# Designing a nanobody against a DUF4864 protein

Our target is a DUF4864 domain-containing protein from Planktotalea.

Target sequence: MFIRFIATLTLLLTLSFSGVANAQDSAKPQITGTIQNQFDAFSTDDFEKAFTYASPFIKQLFGTHQNFGVMVSRSYPMVHRAEDVRFLELRTIAGSLYQKVQVRDANGQIHFLDYQMIQGENGWKINGVQLVKASGLSA

Starting nanobody, numbered sequentially along its chain: EVQLVESGGGLVQTGGSLRLSCTASGSYFIKGDMGWYRQVPGTQYELVAGILDDGYTYYEDSVKGRFTISRDNAKNTLYLQMNSLKPEDTGMYYCAGLRIPELRASWGQGTQVTVSS

Backbone model:
């Protein structure tokens, strides 16, 4: 009667994460990617796709991607046809992330926008966009 | 914080009219992109009408031609003129801004609209 004891060597993989990045810093690529994808959708009037990057709050606020598209095209022409997009500082204000963005509009004018970002079930979502002044204004 | 205050609701017969008003507390001015919302009990809020900063207006399909959103900047007041009311228009009506990163406007208490047969 041979009892074979199979000793299972449990290899504990201890991954030492030295210098864990700030959650804000590690999120920036996803945040800027989300914003850029929405700019790309706006550039082809794909308001249905652009609306998918909006938060549940923004979706409730506008109801439909058609209403959302009307607002963007009339109130944010620099977002509707954004050129030369530059992602500036990302900040936390009252527990929310704000991504500052510089854009050039169709007339060549520079605008600064502040994107409020929240993390949704399916990635980062845009919860608000504010036009900000260029000089000295942090928001 | 900014508080929006709705008024002008009431009980009205089918085919009747109501005019809703929205004002803001404090020194906040009702400008920029604004909207009227309604909630029928047991449902989600729905956008009824919107007015953009440039004066452009848009409406939910079931109210188009019957409702008119307007703004009087001098009175700091947003309006919803509601004509040819139907029982389906019954609900609690709220005003809110459409751009909210710097404004944490909460929904006020709303104003009840009840349309009887």

Every structure and every verdict on binding here is computed rather than measured.

## 1. Positions 56, 58 and 98

We begin with three swaps in the binder: tyrosine 56 to glycine, tyrosine 58 to leucine and leucine 98 to methionine. Tyr56 rests on the target's Val70 and Arg74, Tyr58 on its Asn67, and Leu98 on its Leu61 and Phe62.

If we make these swaps, the binder is predicted to bind less strongly than the starting design, our current lead. No reliable pose emerges, so we cannot read new contacts. Losing two broad aromatic rings is a plausible cause.

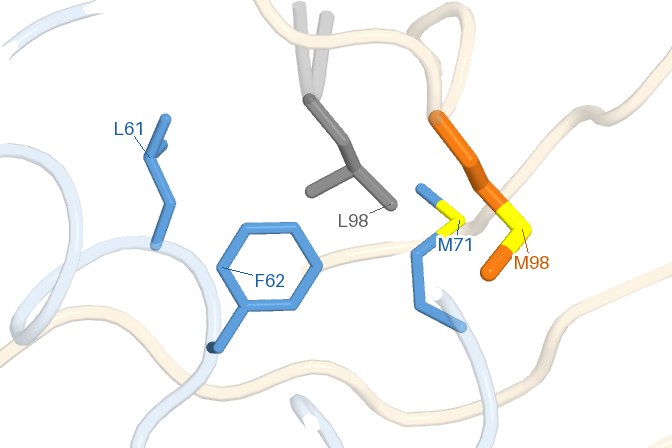
Leucine 98 to methionine near the target's Leu61, Phe62 and Met71, with the old side chain gray, the new one orange and target residues blue. Each close-up shows one of several predicted models, with close polar atoms joined by dashes; the description keeps to bonds found in a majority of the models.

## 2. Positions 99 and 102

Consider arginine 99 to glutamate with glutamate 102 to threonine, both in the binder's CDR3 loop. Arg99 has no steady partner, and Glu102 only grazes the target's Gln130.

This pair is predicted to worsen binding relative to the current lead. Its placement is uncertain, and such sparse original contacts do not explain the loss.

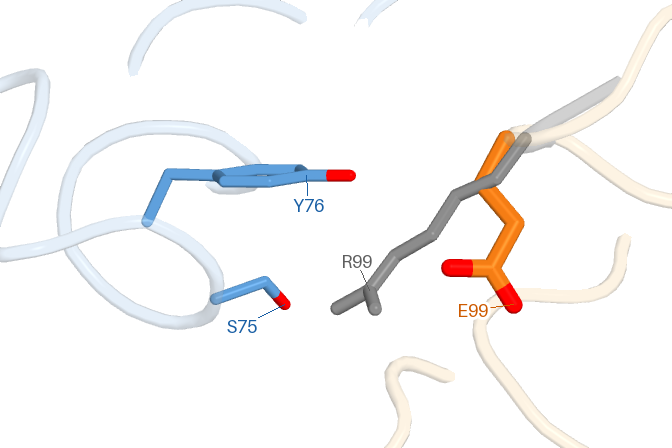
Arginine 99 to glutamate, shown with the target's Ser75 and Tyr76.

## 3. Positions 56, 58 and 99

Next come tyrosine 56 to valine, tyrosine 58 to alanine and arginine 99 to phenylalanine. The two CDR2 tyrosines cover the target's helical residues Asn67, Val70 and Arg74, while Arg99 holds nothing steadily.

With these swaps, binding is expected to fall below the current lead. The pose is unresolved. Small side chains probably cannot cover the surface the tyrosines did.

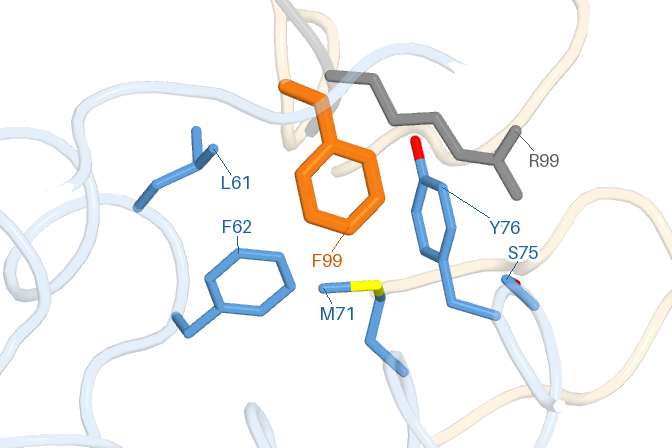
Arginine 99 to phenylalanine, shown with the target's Leu61, Phe62, Met71, Ser75 and Tyr76.

## 4. Positions 54, 58 and 97

Now take aspartate 54 to isoleucine, tyrosine 58 to arginine and glycine 97 to asparagine. Asp54 forms a salt bridge with the target's Arg74, Tyr58 lies against its Asn67, and Gly97 has no regular contact.

Edited this way, the binder is predicted to hold less tightly than the current lead. We get no dependable pose. Isoleucine cannot form a salt bridge, and an added arginine may be unwelcome on a face that already carries Arg74.

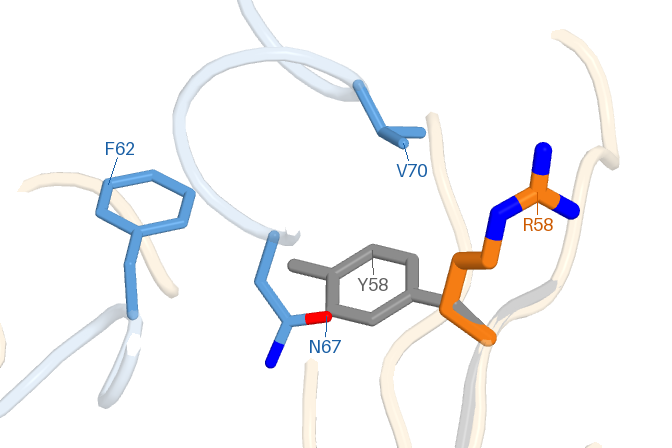
Tyrosine 58 to arginine beside the target's Phe62, Asn67 and Val70.

## 5. Positions 33, 56 and 101

Consider aspartate 33 to phenylalanine, tyrosine 56 to glycine and proline 101 to alanine. Asp33, in CDR1, hydrogen bonds to the target's Ser75. Tyr56 covers the target's Val70 and Arg74, and Pro101 brushes its Gln130.

The combination is predicted to weaken binding, so the current lead stays. The binder has no clear placement. Since Tyr56 again loses its whole side chain, we cannot judge Phe33 by itself.

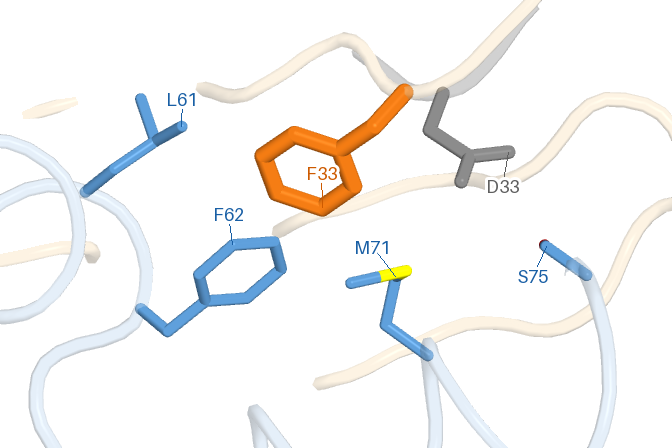
Aspartate 33 to phenylalanine among the target's Leu61, Phe62, Met71 and Ser75.

## 6. Positions 32, 101 and 102

Here we swap glycine 32 to phenylalanine, proline 101 to serine and glutamate 102 to serine. Gly32 has no steady partner, and the other two only skim Gln130 on a target strand.

Binding is expected to rise above the current lead, and we carry all three swaps forward. The pose shifts: Ser101 settles against the target's Gln130 and Ser102 grazes its Val129, while Phe32 makes no lasting contact. Small, flexible serines may let CDR3 fit the strand better, though no swap is tested alone.

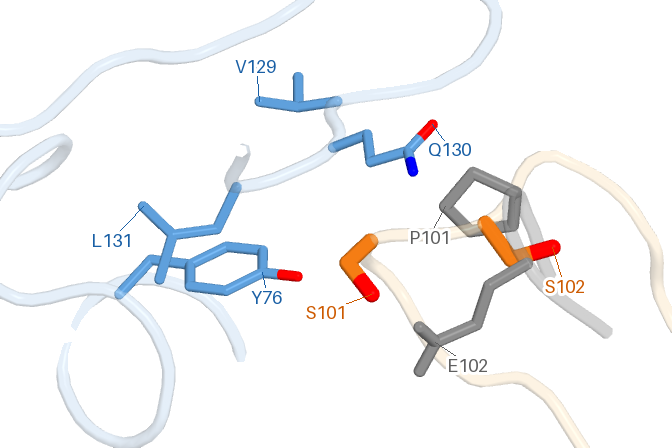
Proline 101 to serine and glutamate 102 to serine beside the target's Tyr76, Val129, Gln130 and Leu131.

## 7. Positions 33, 56 and 58

Our next design has aspartate 33 to glutamate, tyrosine 56 to histidine and tyrosine 58 to valine. Asp33 now only brushes the target's Met71 and Ser75, while the tyrosines still cover its Asn67, Val70 and Arg74.

If we make these swaps, the binder is predicted to bind far less strongly than the current lead. No trustworthy pose appears. Histidine is smaller and more polar than tyrosine, and valine is much shorter, so packing probably suffers.

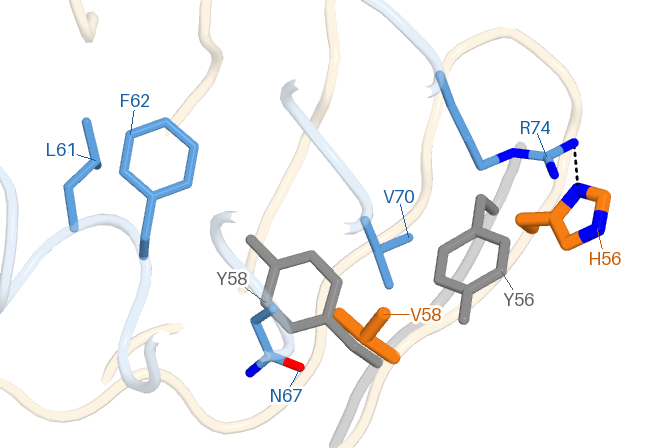
Tyrosine 56 to histidine and tyrosine 58 to valine near the target's Asn67, Val70 and Arg74.

## 8. Positions 52 and 56

Consider two conservative swaps, leucine 52 to isoleucine and tyrosine 56 to phenylalanine. Both original residues lean on the target's Val70 and Arg74, and Leu52 also reaches its Met71.

This pair is predicted to bind less well than the current lead. The pose is uncertain. Moving a branch point and removing a hydroxyl are modest changes, which suggests that at least one position is particular about its side chain.

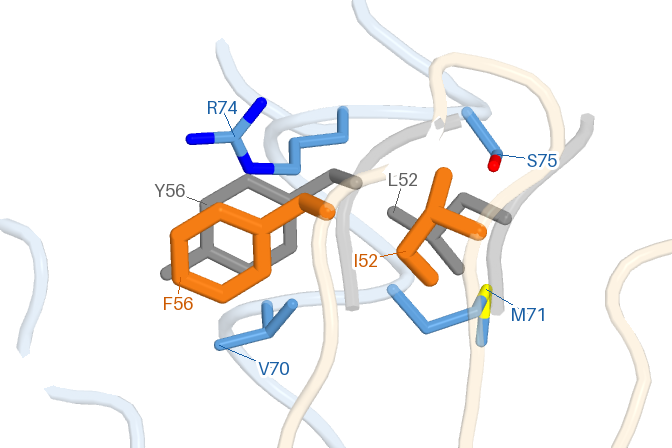
Leucine 52 to isoleucine and tyrosine 56 to phenylalanine against the target's Val70, Met71, Arg74 and Ser75.

## 9. Positions 52, 54 and 56

Staying in CDR2, we try leucine 52 to valine, aspartate 54 to asparagine and tyrosine 56 to asparagine. All three original residues meet the target's Arg74, Asp54 through its salt bridge.

For this design, binding is expected to drop far below the current lead. It finds no convincing pose. The likely trouble is that Arg74 loses both its countercharge and much of the surface around it.

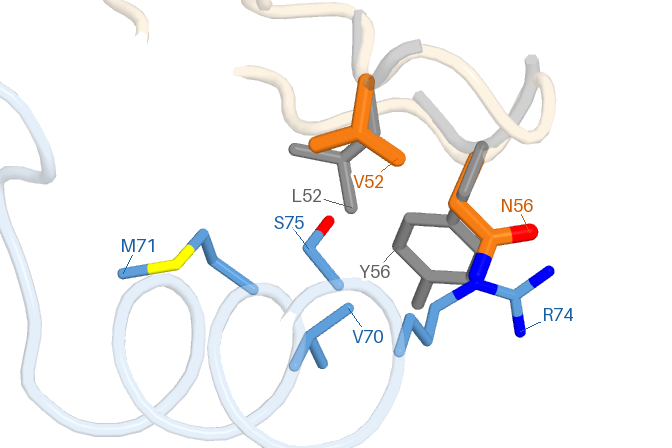
Leucine 52 to valine and tyrosine 56 to asparagine near the target's Val70, Met71, Arg74 and Ser75.

## 10. Positions 98, 100 and 101

Over in CDR3, take leucine 98 to aspartate, isoleucine 100 to valine and serine 101 to alanine. The original residues touch the target's Leu61, Tyr76 and Gln130, respectively.

So edited, the binder is predicted to bind more weakly than the current lead. Its position is unresolved. A charge beside the oily Leu61 could be costly, and valine has less reach toward Tyr76.

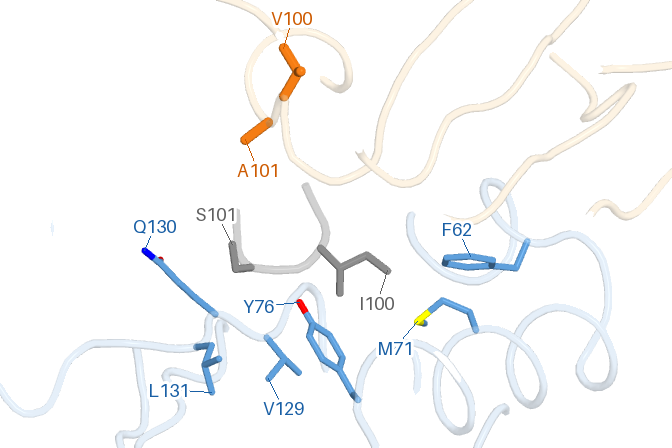
Isoleucine 100 to valine and serine 101 to alanine near the target's Tyr76, Val129, Gln130 and Leu131.

## 11. Positions 53, 56 and 58

Consider aspartate 53 to asparagine, tyrosine 56 to aspartate and tyrosine 58 to isoleucine. Asp53 just reaches the target's Ser75, and the tyrosines lie over its Asn67, Val70 and Arg74.

This set is predicted to bind much worse than the current lead. There is no reliable pose to inspect. An aspartate might seem a natural partner for Arg74, but it probably cannot replace a ring that also covers Val70.

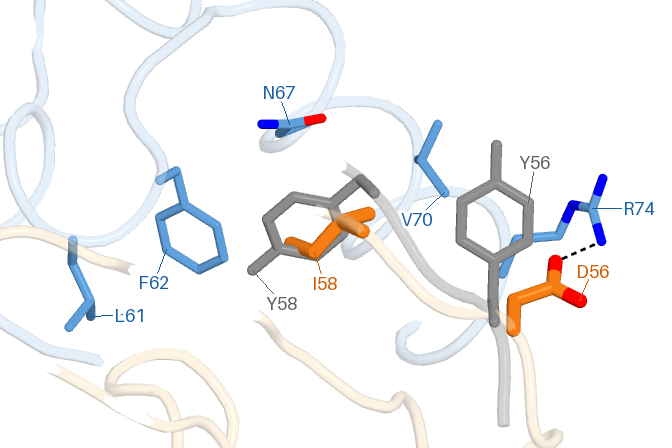
Tyrosine 56 to aspartate and tyrosine 58 to isoleucine near the target's Asn67, Val70 and Arg74.

## 12. Positions 52, 54 and 103

Now we have leucine 52 to phenylalanine, aspartate 54 to tyrosine and leucine 103 to lysine. Leu52 sits on the target's Val70, Met71 and Arg74, Asp54 pairs with that arginine, and Leu103 rests on the target's Gly128.

Binding is expected to decrease sharply relative to the current lead. The placement is doubtful. The salt bridge is no longer possible, and the added rings may crowd the helix.

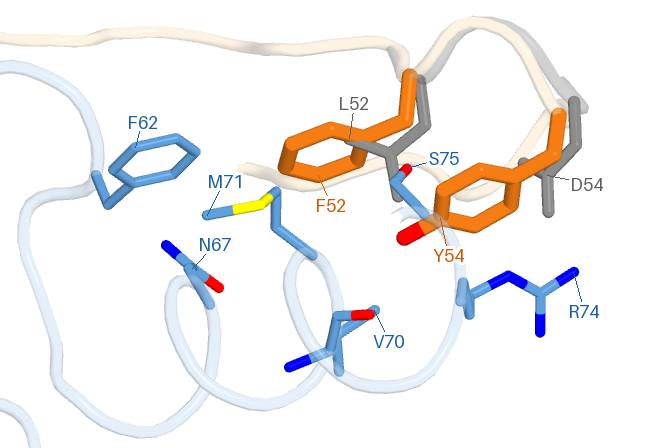
Leucine 52 to phenylalanine and aspartate 54 to tyrosine near the target's Val70, Met71, Arg74 and Ser75.

## 13. Positions 33 and 100

Next are aspartate 33 to tyrosine and isoleucine 100 to phenylalanine. Asp33 has only glancing contact with the target's Met71 and Ser75, and Ile100 leans on its Tyr76.

If we make both swaps, the binder is predicted to bind more strongly, and this design becomes the current lead. Tyr33 lies against the target's Leu61 and Phe62 and hydrogen bonds to the Leu61 backbone. Phe100 keeps the Tyr76 contact. The binder's Phe32 now engages the target's Met71, Ser75 and Tyr76, although Leu52 lets go of Val70. Together, the rings seem to fill this largely hydrophobic surface better.

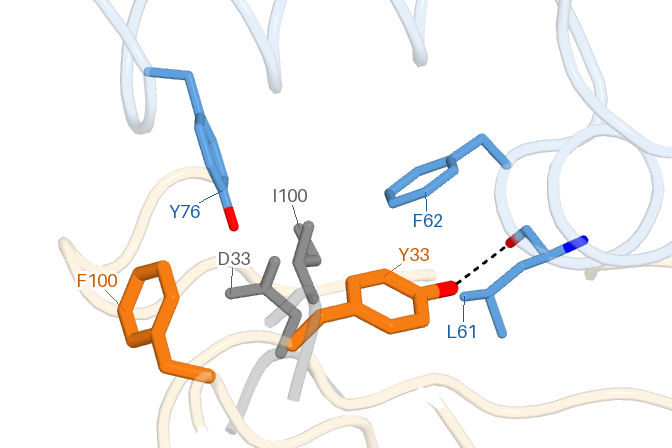
Isoleucine 100 to phenylalanine and aspartate 33 to tyrosine with the target's Leu61, Phe62 and Tyr76.

## 14. Positions 58 and 103

Consider tyrosine 58 to phenylalanine with leucine 103 to threonine. Tyr58 touches the target's Asn67, and Leu103 now lies across its Gln116, Gly128 and Val129.

This pair is predicted to improve binding greatly, and it takes over as the current lead. Phe58 stays on Asn67. Thr103 keeps leucine's contacts, hydrogen bonds to the target's Tyr98 and Gln116, and meets its Gln130 with packing and a backbone hydrogen bond. Elsewhere, the binder's Tyr45 gains a backbone hydrogen bond to Gln60, Leu52 regains Val70, and Phe100 reaches Ser75. A compact, polar threonine plausibly suits these strands, but Phe58 may share the credit.

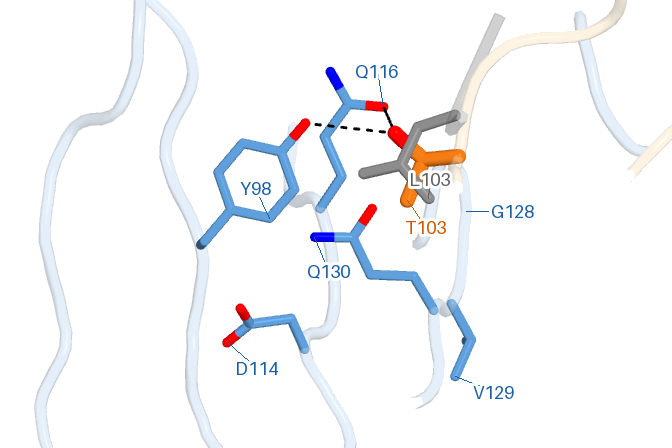
Leucine 103 to threonine among the target's Tyr98, Gln116, Gly128, Val129 and Gln130.

## 15. Positions 28, 29 and 105

Here the swaps are tyrosine 28 to leucine, phenylalanine 29 to serine and alanine 105 to proline. Neither CDR1 ring steadily touches the target, while Ala105 rests on its Phe57.

Binding is expected to increase over the current lead, so we keep all three. Leu28 and Ser29 have no steady partners either, and Pro105 remains on Phe57. The binder's Leu98 loses the target's Leu61, and Thr103 loses its hydrogen bond to Tyr98 and its packing on Gln116. Proline might stiffen the loop, but the contacts do not explain the gain.

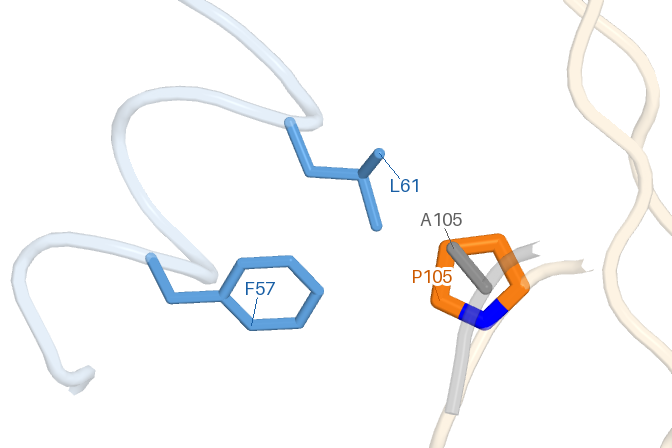
Alanine 105 to proline beside the target's Phe57 and Leu61.

## 16. Positions 52 and 103

Take leucine 52 to tryptophan and threonine 103 to alanine. Leu52 touches the target's Met71 and Arg74. Thr103 lies along its Gly128, Val129 and Gln130, with a backbone hydrogen bond to Gln130.

With these swaps, the binder is predicted to bind far less strongly than the current lead. No credible pose results. Tryptophan may fit poorly in leucine's place, and alanine offers the strand less surface.

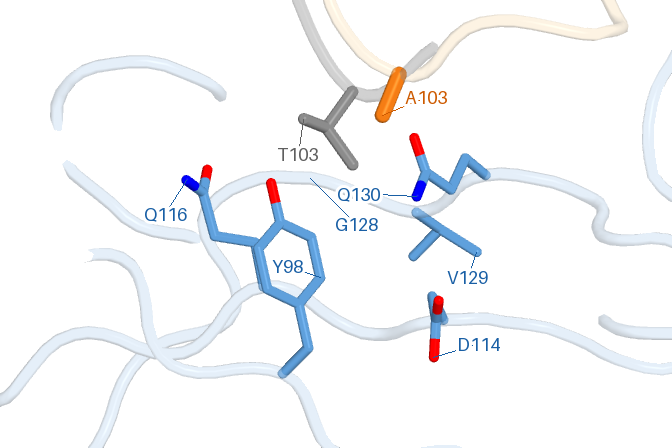
Threonine 103 to alanine near the target's Tyr98, Gln116, Gly128, Val129 and Gln130.

## What this target wants from a binder

Our best is design 15, which includes the swaps from designs 6, 13 and 14. It has a confidently modelled interface and is predicted to bind far better than the start.

Its sequence: EVQLVESGGGLVQTGGSLRLSCTASGSLSIKFYMGWYRQVPGTQYELVAGILDDGYTFYEDSVKGRFTISRDNAKNTLYLQMNSLKPEDTGMYYCAGLRFSSTRPSWGQGTQVTVSS

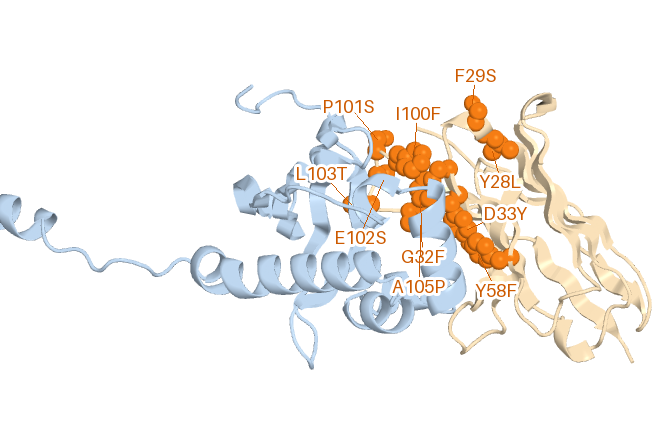
The whole final complex, with the target pale blue, the binder pale orange and side chains that differ from the start as orange spheres.

Around the target's Arg74, the predictions favor keeping the binder's Leu52 for packing, Asp54 for the salt bridge and Tyr56 to cover Val70 as well. At binder position 58 they favor an aromatic ring against the target's Asn67.

They also favor rings at binder positions 32, 33 and 100, covering the target's Phe62, Met71, Ser75 and Tyr76. The framework contributes too: Tyr37, Leu47 and Trp107 supply hydrophobic surface for the target's Leu61 and Phe62, with hydrogen bonds from Tyr37 to the Leu61 backbone and from Tyr45 to Gln60.

Along the target's strand from Gly128 to Leu131, the modelled preference is for a close-fitting CDR3, with a compact Thr103 and backbone hydrogen bonds from Phe100 and Thr103. Nearby, Pro105 rests on the target's Phe57.

The predictions argue against reshaping Leu52, removing the charge at 54, replacing Tyr56 or giving up the ring at 58. Every design combines swaps, so each of these preferences remains an inference.